The target is a recombinase family protein from Streptomycetaceae.

Target sequence: MTTRPLAFIYDRHATEDTTVLEMRLKACAKYVSAQGWGFGGWWVDKGDDALTDDRRPAFDILLHTLQATSADHPRVCLVHDFERLSRDDQARRIFTRRILLTGGWGETTRGETTKPGDNKRGLLTTPRAGA

Starting minibinder sequence: SPMTIDEILDEIISLLMKLINLAGKKFISIPPFSAAGDSKREREFLEKAIEEGEEWLKKREESEQTKIIARLIELGRQLLKLQ

Structure prediction before any mutation:
Amino acid sequence: MTTRPLAFIYDRHATEDTTVLEMRLKACAKYVSAQGWGFGGWWVDKGDDALTDDRRPAFDILLHTLQATSADHPRVCLVHDFERLSRDDQARRIFTRRILLTGGWGETTRGETTKPGDNKRGLLTTPRAGA
Amino acid sequence: SPMTIDEILDEIISLLMKLINLAGKKFISIPPFSAAGDSKREREFLEKAIEEGEEWLKKREESEQTKIIARLIELGRQLLKLQ
């Protein structure tokens, strides 16, 4: 039997107007409620820390928290979309790999996941037989 | 009258936006204020978050920021009661 996942919500925000950030965080909270998951908290990188791929102190703390959680407890880093991790494709793959290395996974409010071979929505997983 | 879980979560998000607007901090990390899962681990996270918030308040004069943190602590206590 599986314990229901804890959702650790991440976002980043570089500007002073937080209207879009609030909308994204509310969408994440609605997603967690709709999935029947528990809330693990919110982490937001602001200003210059939101703009670089080298320094994300809130993301680093989120990863530490995921790693410190028992391996038997499912843990998800929930973002509104994967561009919240980075707009750069290479950096996004590095960030999602770091999430996977904690034993958790990344997920978006559209149901896209970083779990190997497991797509909760079932739409984008392609079998690789005989390739 | 007692708040529902949904009302508590909505207020927590609104308070987060106020903190983001007030804070000159490089980042905001809010510990879990959730009782949606009744597991021991979820309760431990919430209890630790309340304790950290209370410690933070001990050394500070009242301000708009401390009022927000105090309200978050109260909302966390309400979540614990809804278990």

All structures and binding outcomes here are computed predictions, not measurements.

## Round 1: F33H

The binder's loop residue F33 has no steady contact with the target. How would F33H change the interaction? It likely wouldn't change it. Histidine settles against the target's W42, but with no predicted benefit, so F33 stays.

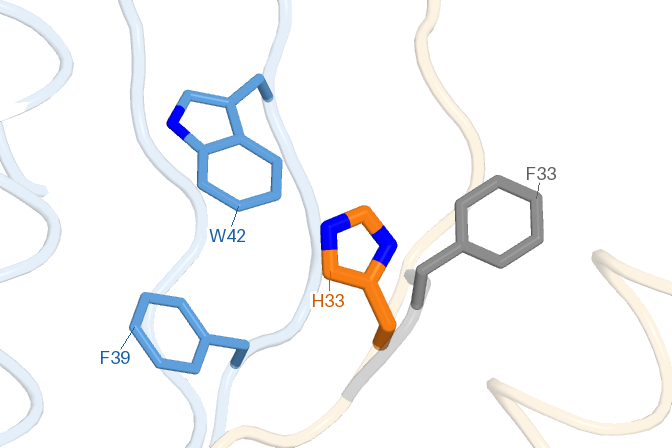
F33H beside the target's F39 and W42, with the old side chain gray, the new one orange and target residues blue. Each close-up shows one of several predicted models, with close polar atoms joined by dashes; the text goes by what most predictions agree on, which may be fewer bonds.

## Round 2: F45L

F45, in the binder's second helix, rests on the target's F8. Would F45L be considered an affinity-maturing change? No, predicted affinity stays flat. Leucine meets the target's L6 instead, apparently trading one hydrophobic contact for another, and is not kept.

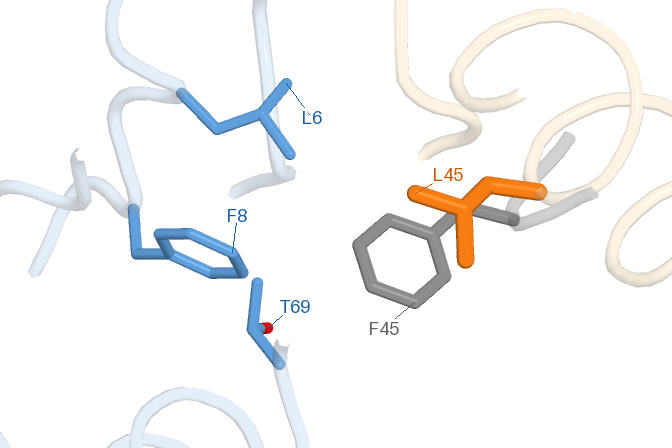
F45L with the target's L6, F8 and T69.

## Round 3: F27L/S39A/E42G

The binder's strand residue F27 lies against the target's V44 and A58, E42 touches the target's L6, and S39 has no steady partner. Does binding rise after F27L/S39A/E42G? No, it is predicted to stay flat.

The binder shifts, leaving L27 grazing the target's K46 and A39 and G42 without steady contacts. New first-helix contacts with the target's K26, A29 and W42 may offset losses at its R4 and H73. None of the mutations is kept.

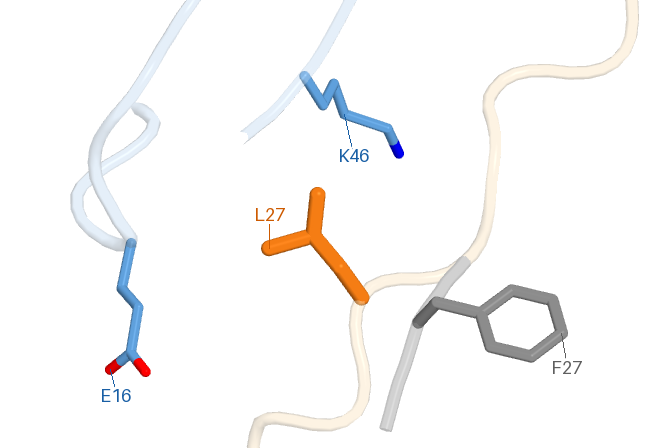
F27L near the target's E16 and K46, with the old binder laid onto the new pose.

## Round 4: I13N/I20A

In the binder's first helix, I13 contacts the target's K26 and W42, while I20 contacts its L21 and K46, with a backbone hydrogen bond to the latter. What does I13N/I20A do to affinity? It lowers predicted affinity.

The variant cannot be placed reliably and is dropped. Polar asparagine and small alanine both remove hydrophobic surface, so either could be responsible.

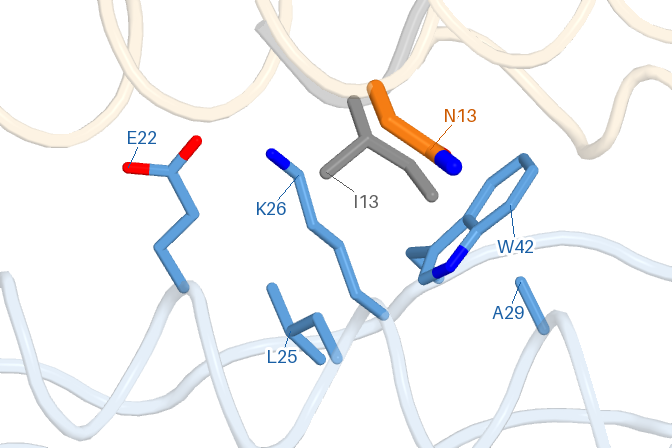
I13N laid onto the earlier pose, among the target's E22, L25, K26, A29 and W42.

## Round 5: S34H/R41I

The binder's S34 brushes the target's G38 and F39, and R41 leans on the target's H73. How would S34H/R41I change the interaction? It likely wouldn't change it.

H34 finds no steady partner, I41 still reaches H73, and the binder's A35 gains contact with the target's F39. Touching H73 seems not to require a charge. The pair is set aside.

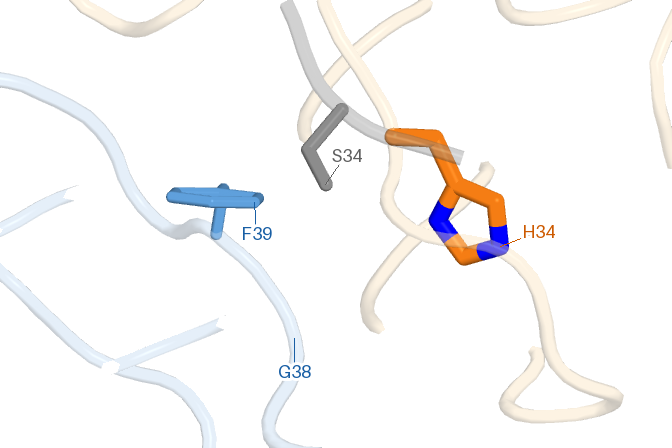
S34H beside the target's G38 and F39.

## Round 6: L9I

L9, in the binder's first helix, sits against the target's F39. Would L9I mature affinity? Yes, it is predicted to.

Isoleucine touches both F39 and W42 on the target, and the binder's A35 also meets F39. Branching closer to the backbone probably suits this aromatic patch while preserving hydrophobicity. L9I is carried forward.

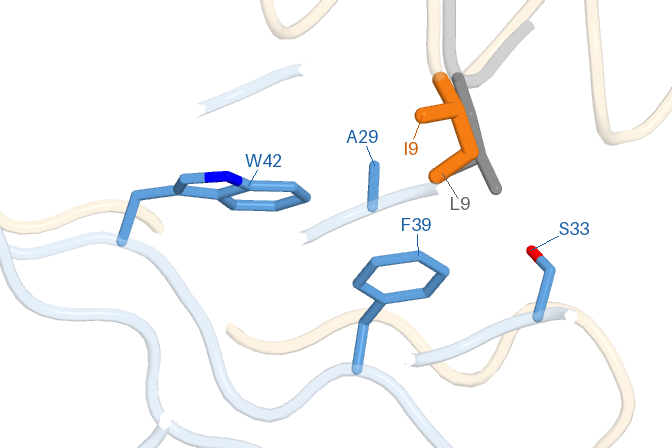
L9I with the target's A29, S33, F39 and W42.

## Round 7: M17F

M17, further along that helix, contacts the target's L21 and E22. Does binding rise after M17F? No, predicted binding falls sharply compared with the best design so far.

No dependable binding arrangement emerges. A rigid ring may be too bulky where flexible methionine fits against the target's helix, so M17 stays.

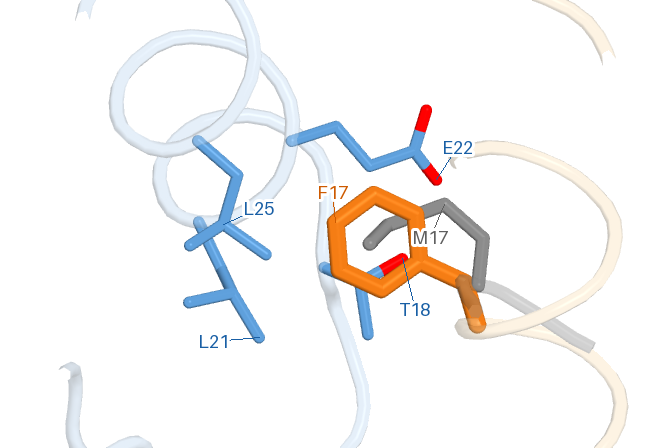
M17F with the target's T18, L21, E22 and L25.

## Round 8: K26L/S29Y/F33L

The binder's K26 has no steady partner, S29 hydrogen-bonds to the target's W43, and F33 skims the target's F39, G40 and W42. What does K26L/S29Y/F33L do to affinity? It leaves predicted affinity unchanged.

L26 grazes the target's V44, and Y29 only brushes its W42 and W43. L33 rests on the target's F39, their backbones hydrogen-bonded. The binder's S14 gains a hydrogen bond to the target's E22, while A36 loses one to its R4. Gains and losses may cancel, and the set is not kept.

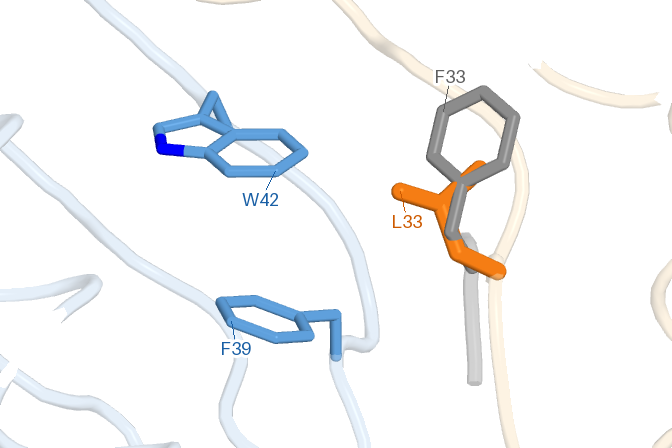
F33L beside the target's F39 and W42.

## Round 9: P32N/S34A/E42Y

The binder's P32 rests on the target's G40, S34 grazes its F39, and E42 now forms a salt bridge with its R4. How would P32N/S34A/E42Y change the interaction? It is predicted to weaken it.

The variant's placement is uncertain, and it is discarded. Removing proline may loosen the loop, or tyrosine may crowd R4. Lost charge alone is a doubtful explanation, since E42G was tolerated in round 3.

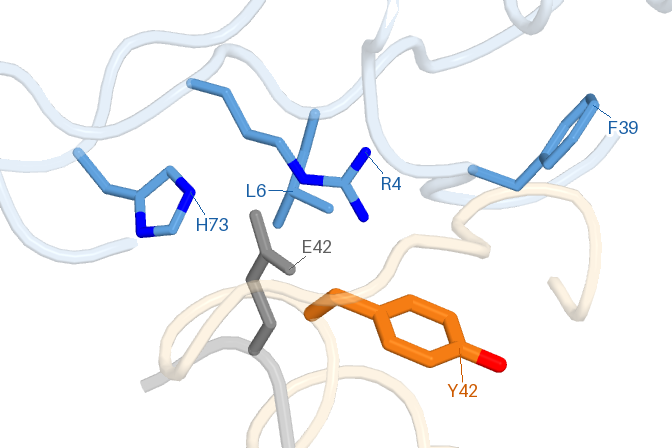
E42Y laid onto the earlier pose, near the target's R4, L6, F39 and H73.

## Round 10: N21R

N21, in the binder's first helix, lightly touches the target's E16, T18 and K46. Would N21R count as affinity-maturing? No, predicted affinity stays flat. Arginine hydrogen-bonds to T18, but such a bond may gain little in competition with water. N21 stays.

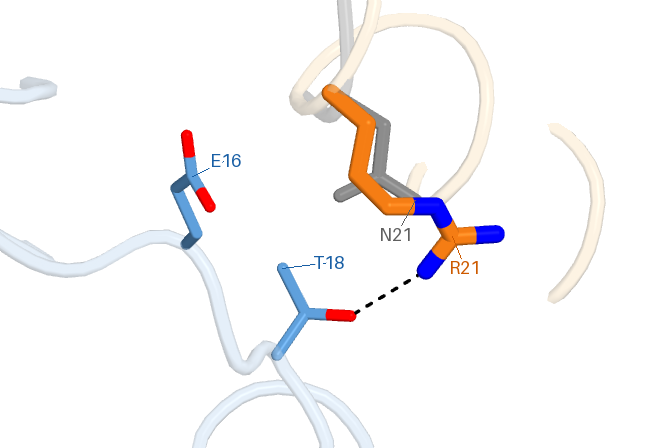
N21R with the target's E16 and T18.

## Round 11: I13E/S29L/I30V

The binder's I13 lies against the target's L25 and K26, S29 hydrogen-bonds to its W43, and I30 skims its W42 and W43. Does binding rise after I13E/S29L/I30V? No, it is predicted to fall steeply.

The variant has no reliable placement and is dropped. Burying a charge against L25 is a plausible cause, echoing round 4, though the strand mutations could contribute.

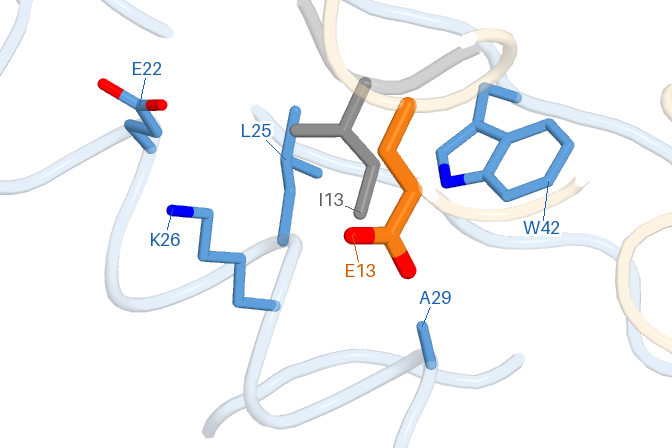
I13E laid onto the earlier pose, among the target's E22, L25, K26, A29 and W42.

## Round 12: F27Y/D38E

The binder's F27 now nestles against the target's P57, A58 and I61, while loop residue D38 has no steady contact. What does F27Y/D38E do to affinity? It raises predicted affinity.

Y27 keeps the same partners, and the longer E38 just reaches the target's R4. Tyrosine preserves the ring and glutamate may add some charge attraction, but these contacts don't clearly explain the gain. Both mutations are carried forward.

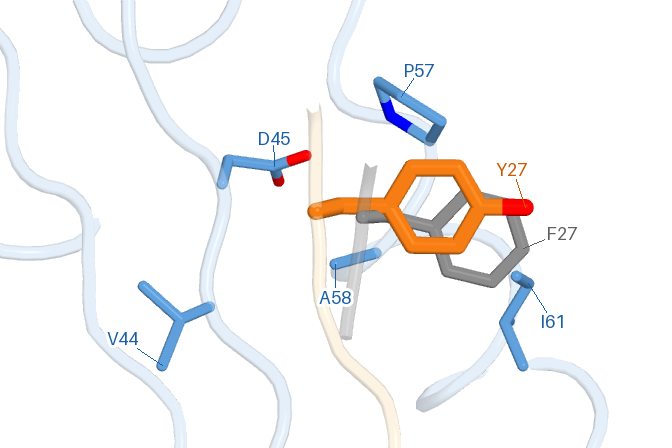
F27Y with the target's V44, D45, P57, A58 and I61.

## Round 13: M17I/I20L/A36P

The binder's M17 contacts the target's L21 and E22, I20 contacts its V44 and K46, and A36 brushes its R4. How would M17I/I20L/A36P change the interaction? It is predicted to strengthen it.

I17 adds the target's T18 to its partners, L20 keeps its contacts and backbone bond to K46, and P36 still brushes R4. The binder's I30 and S34 engage the target's W42 and F39 respectively, although I13 loses W42. A snugger helix or a stiffer loop could explain the gain. All three are kept.

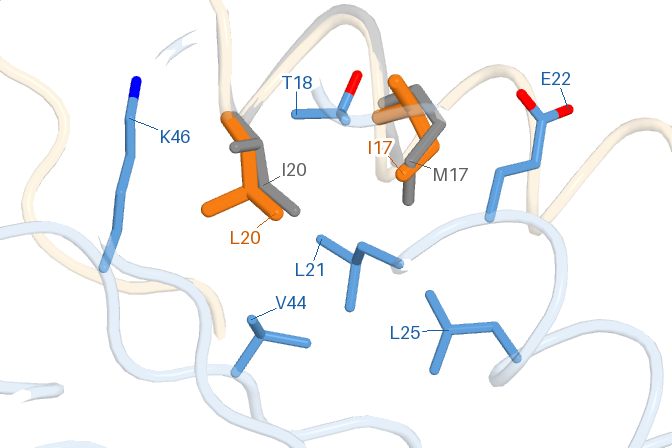
M17I and I20L with the target's T18, L21, E22, L25, V44 and K46.

## Round 14: Y27I/R41Y

The binder's Y27 covers the target's P57, A58 and I61, and R41 leans on its H73. Would Y27I/R41Y mature affinity? No, it erodes predicted affinity.

I27 only grazes the target's V44, and Y41 moves to its L6 and T69. The binder's P32 gains the target's F39, but I9 loses W42, and backbone bonds from L20 and I28 to the target's K46 and V44 disappear. Losing the ring may unsettle the strand, though leucine was tolerated there in round 3's shifted pose, and Y41 may share the blame. Neither is kept.

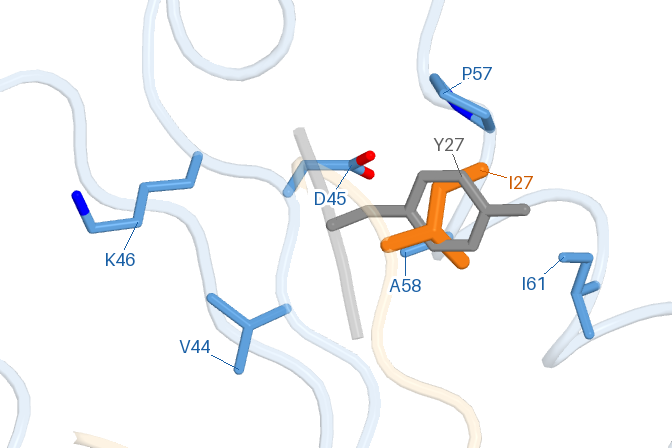
Y27I with the target's V44, D45, K46, P57, A58 and I61.

## Round 15: I13W/I17L/S39T

The binder's I13 contacts the target's L25 and K26, I17 contacts its T18, L21 and E22, and S39 skims its H73. Does binding rise after I13W/I17L/S39T? No, predicted binding drops sharply.

The variant finds no convincing placement and is discarded. Tryptophan may be too large to fit between the helices, although the other mutations cannot be ruled out.

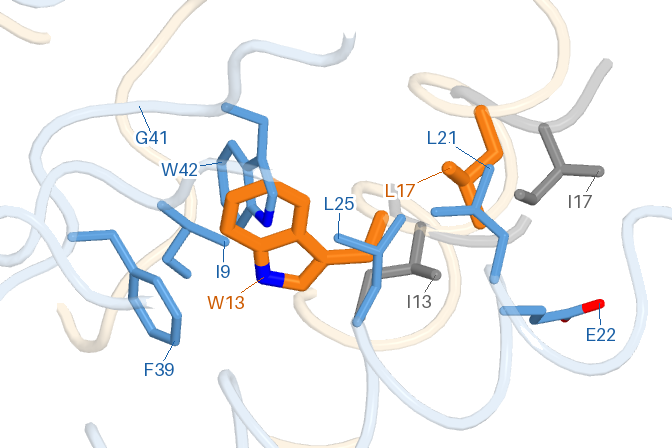
I13W and I17L laid onto the earlier pose, near the target's I9, L21, E22, L25, F39, G41 and W42.

## Round 16: L16I/S29A/S34G

The binder's L16 rests on the target's W42, and S29 touches and hydrogen-bonds to its W43. S34 contacts the target's G38 and F39, hydrogen-bonding to R4 and the F39 backbone. What does L16I/S29A/S34G do to affinity? It raises predicted affinity.

I16 stays on W42, A29 stays on W43 without the hydrogen bond, and G34 merely brushes F39. The serines' bonds appear dispensable. Isoleucine may fit better or glycine may relax the loop, but the contacts don't settle the cause. All three are kept.

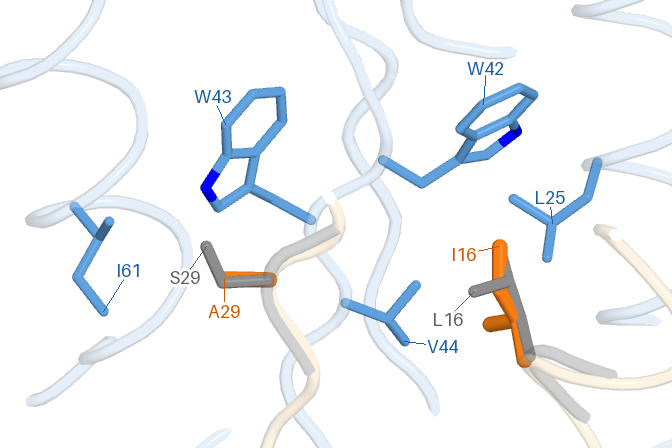
S29A and L16I with the target's L25, W42, W43, V44 and I61.

## What the predictions favor

The best design overall carries L9I/L16I/M17I/I20L/F27Y/S29A/S34G/A36P/D38E and is predicted to bind far better than the start, with a confidently modelled interface.

Final sequence: SPMTIDEIIDEIISLIIKLLNLAGKKYIAIPPFGAPGESKREREFLEKAIEEGEEWLKKREESEQTKIIARLIELGRQLLKLQ

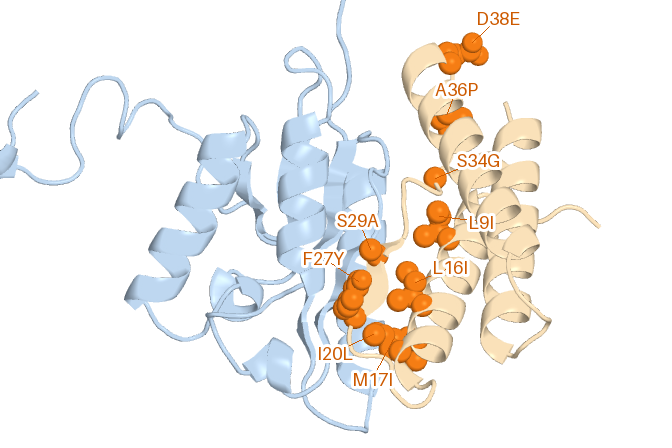
The final complex, with the target pale blue, the binder pale orange and side chains that differ from the start as orange spheres.

The predictions favor medium-sized, branched hydrophobic side chains along the binder's first helix. I9, I12 and I16 gather on the target's W42, with I9 also reaching F39. I13 and I17 cover the target's helix around L21, E22 and L25, and L20 meets its V44 and K46. Only L9I shows a predicted gain in isolation.

They also favor pairing with the target's strand, through backbone bonds from binder positions 26, 28 and 30 to the target's K46, V44 and W42. An aromatic ring at 27 suits the target's P57, A58 and I61, and alanine suffices at 29. The second helix seems more tolerant, though its R41 and E42 end up in salt bridges with the target's D72 and R4.

The clearest thing to avoid is phenylalanine at binder position 17. Polar, charged or very large residues at 13, alanine at 20, isoleucine at 27 and loss of proline at 32 are also suspect, although each appears only alongside other mutations. Extra hydrogen bonds do not reliably help, and the predictions mostly favor a close hydrophobic fit that preserves the strand pairing.